The binder covers a surface of uracil phosphoribosyltransferase from Halymeniaceae made up of the target's N-terminal strand, the loop after it and parts of the neighboring helices. This 63-residue minibinder pairs its own strand with that N-terminal strand and lays a helix alongside. All structures and binding effects described here are computed rather than measured in a laboratory.

Target sequence: MQLNIYIVSHPIIQQLSSQIMNPTLVSQNMYNESYRKLGLLMIYEVMRKWMYIQNIYIKQIDHIQTFCTLKQKESYMILTDLVDSYNFITDALNLIPGVELNHINFRQKLDKMNNCTINMNNKKQQKIIIVNLHINNDILINFLDYLTKEKHVKINQIKIICITCKHQILEKIGNKYPDLNIYTTKIL

Starting binder sequence: GPSPAERRRQQRRLFMIFIEIATLRAATGDNVYFTFPMDEGTDADAMEAELRRMLAEAKAALQ

This is the structural model for those sequences.
Amino acid sequence: MQLNIYIVSHPIIQQLSSQIMNPTLVSQNMYNESYRKLGLLMIYEVMRKWMYIQNIYIKQIDHIQTFCTLKQKESYMILTDLVDSYNFITDALNLIPGVELNHINFRQKLDKMNNCTINMNNKKQQKIIIVNLHINNDILINFLDYLTKEKHVKINQIKIICITCKHQILEKIGNKYPDLNIYTTKIL
Amino acid sequence: GPSPAERRRQQRRLFMIFIEIATLRAATGDNVYFTFPMDEGTDADAMEAELRRMLAEAKAALQ
Repeated sequence: MQLNIYIVSHPIIQQLSSQIMNPTLVSQNMYNESYRKLGLLMIYEVMRKWMYIQNIYIKQIDHIQTFCTLKQKESYMILTDLVDSYNFITDALNLIPGVELNHINFRQKLDKMNNCTINMNNKKQQKIIIVNLHINNDILINFLDYLTKEKHVKINQIKIICITCKHQILEKIGNKYPDLNIYTTKIL
Repeated sequence: GPSPAERRRQQRRLFMIFIEIATLRAATGDNVYFTFPMDEGTDADAMEAELRRMLAEAKAALQ
């Protein structure tokens, strides 16, 4: 068994996460903004080790101008149920140029997913972020089984983002997918 | 050697200590990256001793 867990616990993150987990204590507008901000910050942390910059040098008449941009060789995909997560990912999509967004119904039976809406390209280095806001049952594990067995995705291509996760489910993931990296704000 | 059921109980106990350590370290407000590395070759008693030392350090850091 191996579990790779990253707990994003900066005080701002703790406050945002608390507002999301206590929706009766905040206005609907504050609740929605907390989701947006949390999603932005969580994606920022996930991308930290995947994104690389490159410098472009532009020759001018009397000097060389440096322009920093993102390395274009990486392909990124977000897999999520947009019904649950649209607020969480709305602002974060602007952080990742050219990211592919795929809506998935995590509860769909695996046999019927053979003709699913997931459009996997043939690039061997595609990087996949699965956003599943609250990991409290086996649904994510079943979806990972589908990705690895049917779509031949390697676990090292995948990072999981959630707000909360039950330690019982994390134990199952660690036994079955020891190389998987999971980002959360709180373990239950 | 330990039975499969006994090994599972050992793993679950060590996993719960690991979860407590992660929770305490996260409470300091710093981001925490943890790996729980237990395979069939792992010395469970040695791992427990290491995890309990880490737990004591995490508790001390919060005081």

Each trial mutates the reference, the best design so far, and is compared with it. The starting binder is the first reference, and mutations carry forward only when a variant replaces it.

What does Q11E+F15I do in the binder's helix? Q11 rests against target M1 and hydrogen-bonds to N175, while F15 nestles among target M1, L3, H167, L170 and E171.

Prediction: Binding is weaker, and the variant cannot be placed reliably on the target. Isoleucine may fill the ring's space poorly, and glutamate may be repelled by target E171, but the effects cannot be separated.

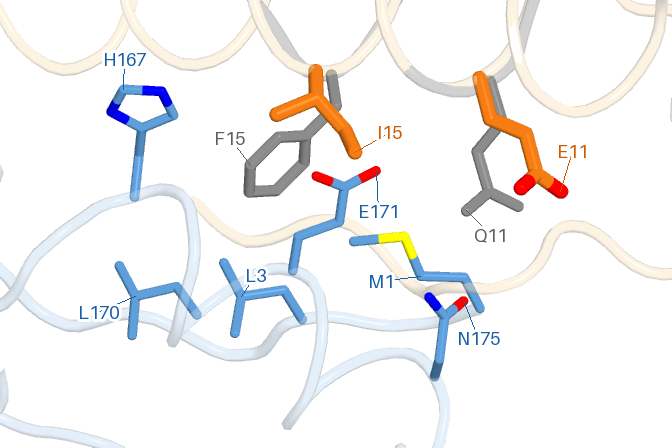
Q11E+F15I overlaid on the reference pose near target M1, L3, H167, E171 and N175, with old side chains gray, new ones orange and target residues blue. The close-ups each come from a single predicted structure, whose polar contacts are dashed; the text follows the consensus of the predictions, so the two can differ.

How does G29F fare? This binder loop glycine only grazes target S9, H10, P11 and Q14.

Prediction: The variant binds more weakly, and its position is uncertain. The loop may lack room for a ring, or depend on glycine's flexibility.

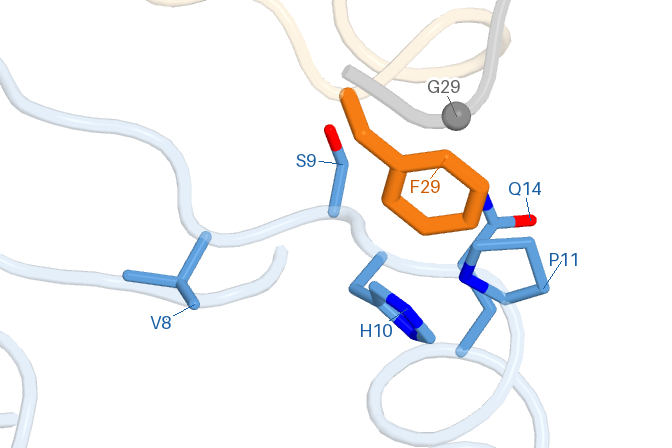
G29F overlaid on the reference pose beside target S9, H10, P11 and Q14.

What about D39L, at a binder loop aspartate in faint contact with target M1?

Prediction: Weaker binding results, with no dependable model of the complex. So slight a contact does not explain the loss; aspartate may simply suit the loop better than oily leucine.

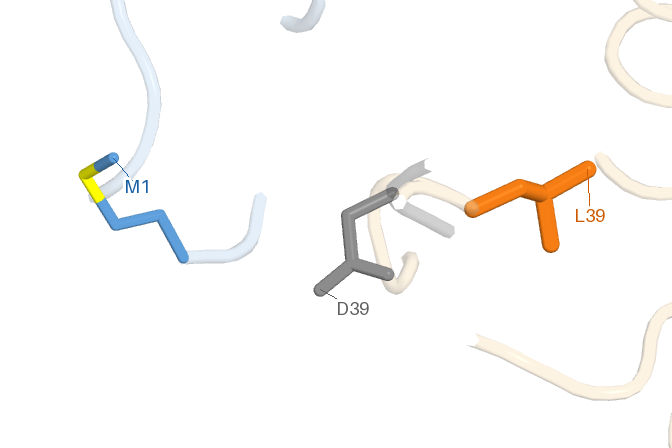
D39L beside target M1.

What follows from F15K+G29Y? Binder F15 sits among target M1, L3, H167, L170 and E171, and G29 skims target S9, H10, P11 and Q14.

Prediction: Binding is far weaker, and no trustworthy placement emerges. Lysine probably brings charge into a largely nonpolar site, while tyrosine may share phenylalanine's difficulty at position 29.

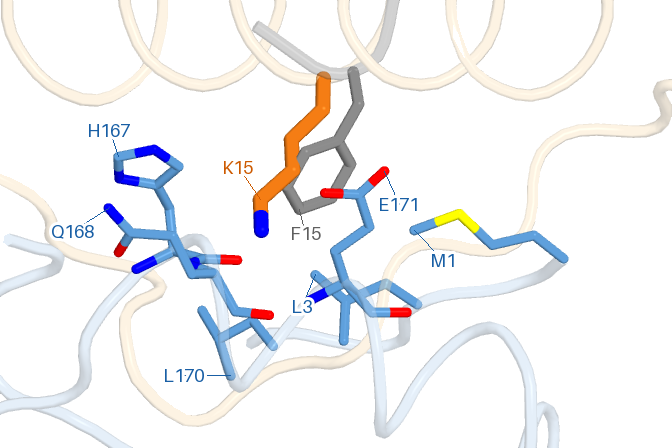
F15K overlaid on the reference pose among target M1, L3, H167, L170 and E171.

How does A27Q+Y33F compare? A27 in the binder's helix brushes target Q14, and Y33 in its strand lies against target Y6.

Prediction: This pair makes binding much weaker and leaves the new contacts unresolved. Losing the tyrosine hydroxyl or adding a polar side chain at 27 could be responsible.

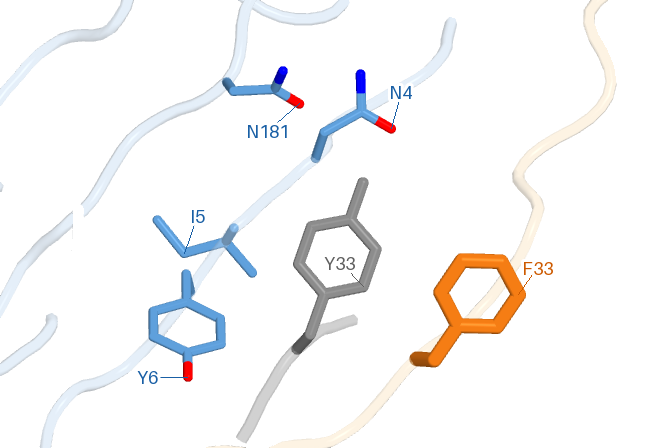
Y33F overlaid on the reference pose near target N4, I5, Y6 and N181.

What is the effect of R12H+A26I in the binder's helix? R12 forms a salt bridge with target E171, while A26 touches target I7 and hydrogen-bonds through its backbone to S9.

Prediction: Binding weakens, and the binder's placement is unclear. Shorter, mostly neutral histidine is unlikely to keep the salt bridge, and isoleucine may crowd target I7. Either could account for the loss.

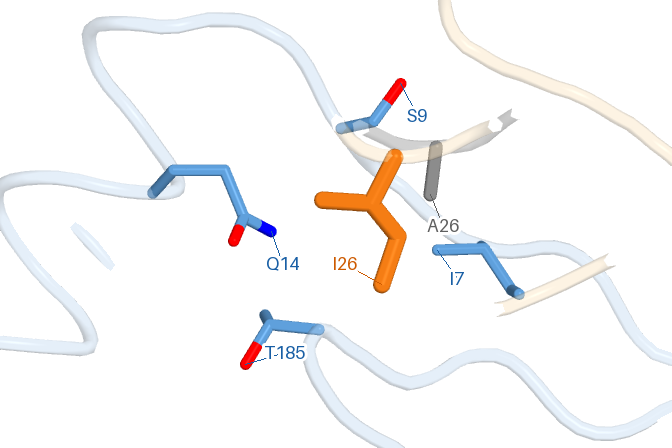
A26I near target I7, S9, Q14 and T185.

What happens with M38F? In the binder's strand, M38 forms a backbone hydrogen bond with the backbone of target M1.

Prediction: Binding is far stronger, and this variant becomes the reference. F38 keeps the same bond, so the contacts do not explain the gain. The more rigid side chain might steady this end of the strand.

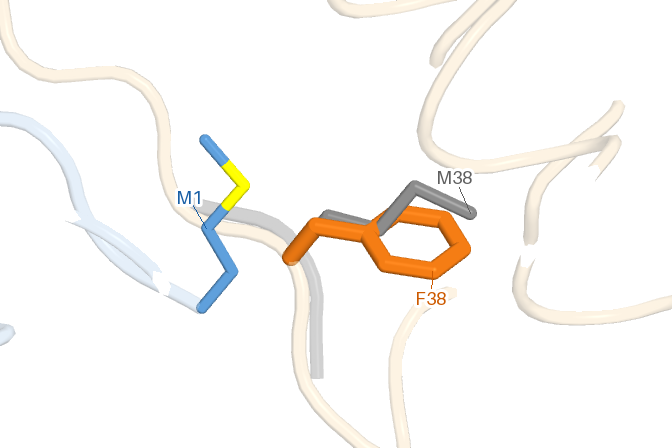
M38F beside target M1.

Where does A27M+F34M lead? Binder A27 lightly touches target Q14, and F34 in the binder's strand pairs backbone to backbone with target I5.

Prediction: Much stronger binding makes this the new reference. Both methionines keep the earlier contacts, leaving the gain unexplained. Their flexibility may ease local packing, but neither can be credited alone.

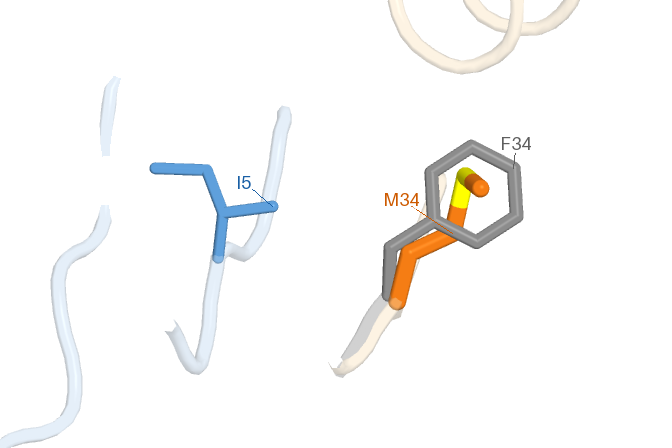
F34M beside target I5.

What does A22F change? This alanine in the binder's helix just reaches target I7.

Prediction: The variant binds far more weakly and has no reliable pose. The gap beside target I7 is probably too narrow for a ring.

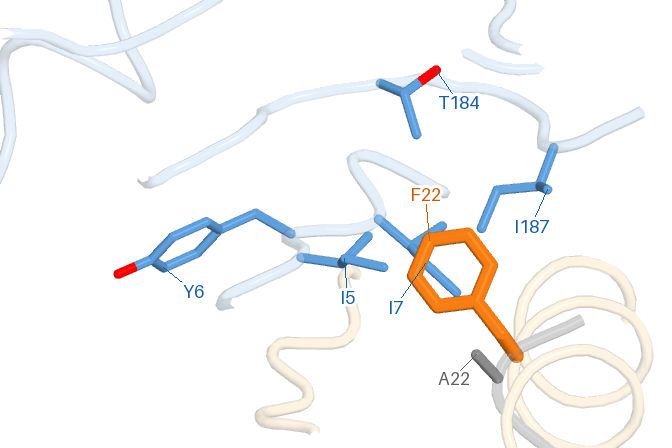
A22F near target I5, Y6, I7, T184 and I187.

How does Q11K+P37K perform? Binder Q11 leans on target M1 and hydrogen-bonds to N175, while P37 in the binder's strand grazes target M1 and Q2.

Prediction: Binding is stronger, and both mutations join the reference. The lysines make the same contacts as their predecessors. Lysine at 11 may complement nearby target E171, or removing proline may relax the strand, though neither effect is isolated.

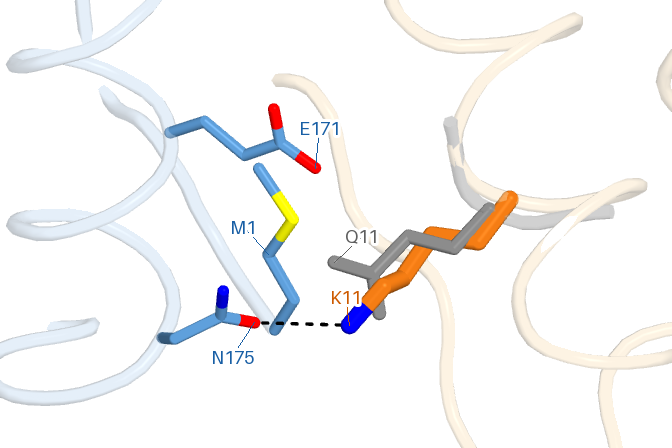
Q11K near target M1, E171 and N175.

What comes of D30S? This binder loop aspartate hydrogen-bonds to target S9 through its backbone.

Prediction: Binding is about the same, so the reference keeps D30. Serine preserves the bond, which presumably depends little on the side chain.

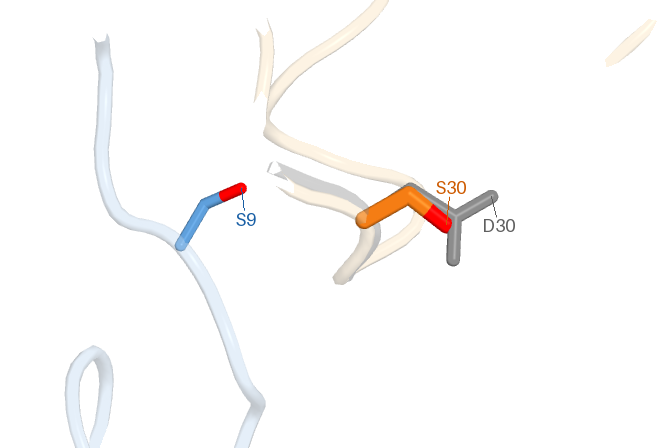
D30S beside target S9.

And K37F, where the binder's strand lysine makes only glancing contact with target M1 and Q2?

Prediction: There is little change in binding, and K37 stays. F37 settles against target Q2 without evident benefit. Since such different side chains perform alike, this position seems tolerant.

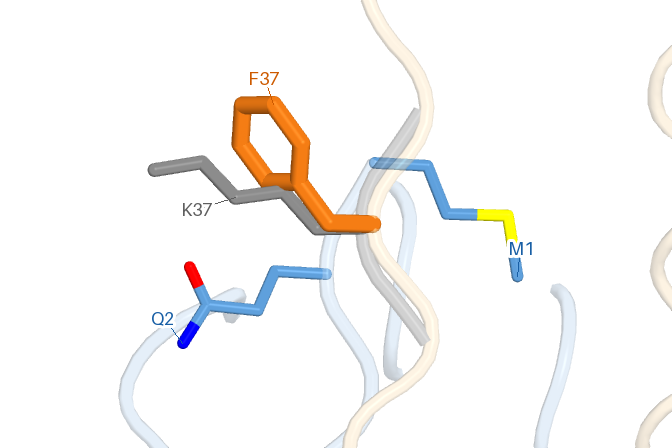
K37F beside target M1 and Q2.

What results from F15R+V32L? Binder F15 occupies the site lined by target M1, L3, H167, L170 and E171, and V32 in the binder's strand shares a backbone hydrogen bond with target I7.

Prediction: Far weaker binding follows, and the complex cannot be modelled with confidence. Charged arginine likely suits the ring's site poorly, although leucine could also disturb the strand.

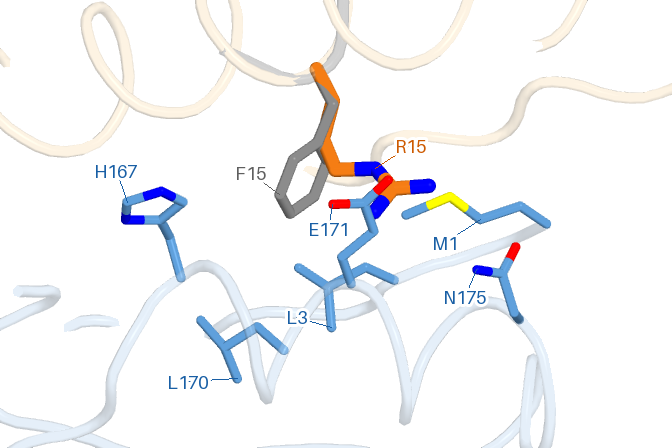
F15R overlaid on the reference pose among target M1, L3, H167, L170 and E171.

How does the binder's strand respond to F36V? F36 rests on target M1 and pairs its backbone with target L3.

Prediction: Binding becomes much weaker. V36 keeps the backbone bond but loses contact with M1, while binder K37 now lies against target Q2. Valine is probably too short to replace the ring's packing.

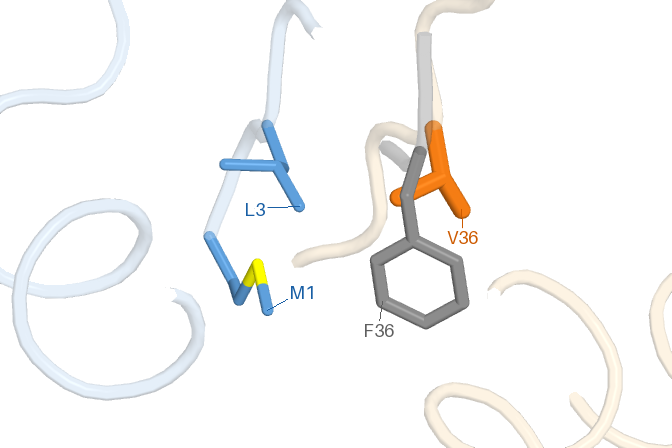
F36V beside target M1 and L3.

What does V32A do? In the binder's strand, V32 is hydrogen-bonded backbone to backbone with target I7.

Prediction: This variant binds far more weakly. The bond survives, but binder A26 loses its contacts with target I7 and S9. New hydrogen bonds, from binder N31 to the backbone of target H10 and from binder Y33 to target N181, do not compensate. Valine's bulk may help hold the helix in position.

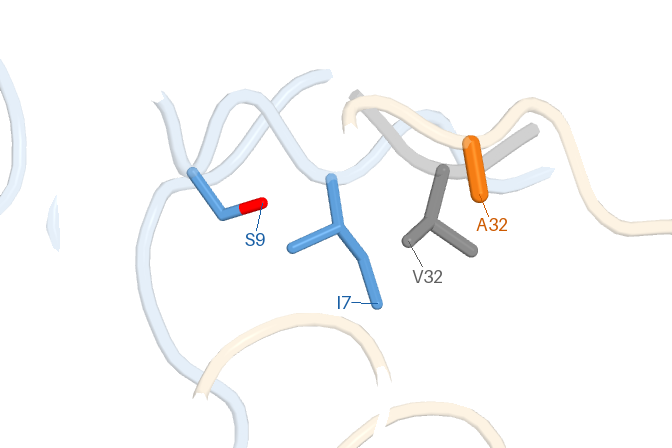
V32A near target I7 and S9.

What about M34W+F36M? These binder strand residues pair with the backbones of target I5 and L3, respectively, and F36 also presses against target M1.

Prediction: Binding is much weaker, with the pose left uncertain. Tryptophan may be too large at 34, and methionine may not replace the ring at 36; their shares are unknown.

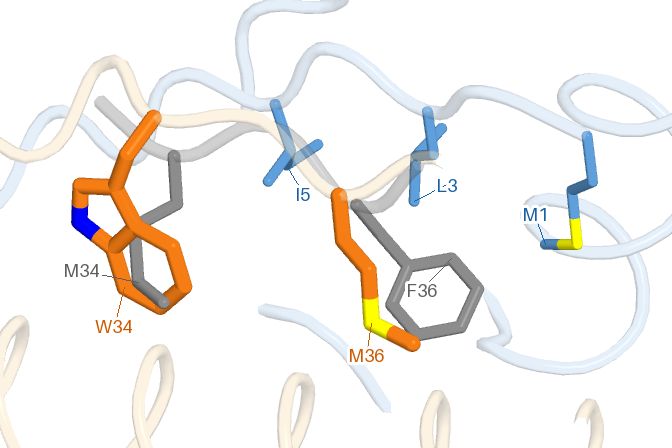
M34W+F36M overlaid on the reference pose near target M1, L3 and I5.

The best design overall carries Q11K+A27M+F34M+P37K+M38F, and its predicted binding is far stronger than the starting binder's, with a confidently modelled interface.

Final binder sequence: GPSPAERRRQKRRLFMIFIEIATLRAMTGDNVYMTFKFDEGTDADAMEAELRRMLAEAKAALQ

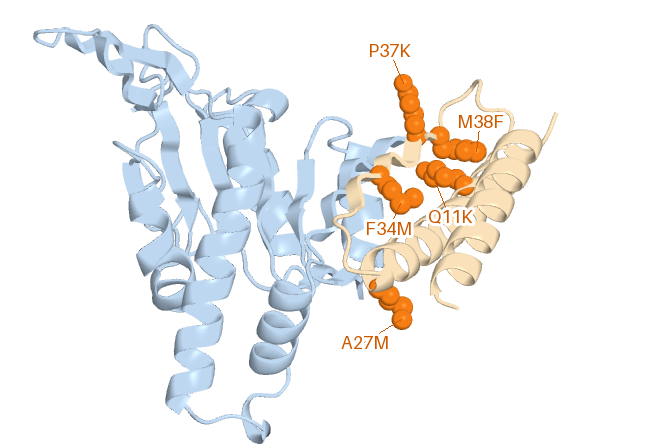
The final complex, with the target pale blue, the binder pale orange and side chains that differ from the start as orange spheres.

The predictions favor a binder strand whose positions 32, 34, 36 and 38 pair with the backbones of target I7, I5, L3 and M1. They prefer valine at 32 and phenylalanine at 36 and 38, with Y33 against target Y6. Methionines at 27 and 34 are favored together, as are lysines at 11 and 37.

On the binder's helix, the favored design places F15 among target M1, L3, H167 and L170, supported by nonpolar M16, F18 and I19. Binder K11 hydrogen-bonds to target N175, and R12 forms a salt bridge with target E171. The predictions argue against large rings at 22 and 29, leucine at 39 and smaller side chains at 32 and 36. Every variant replacing F15 also has weaker predicted binding, though each carries a second mutation.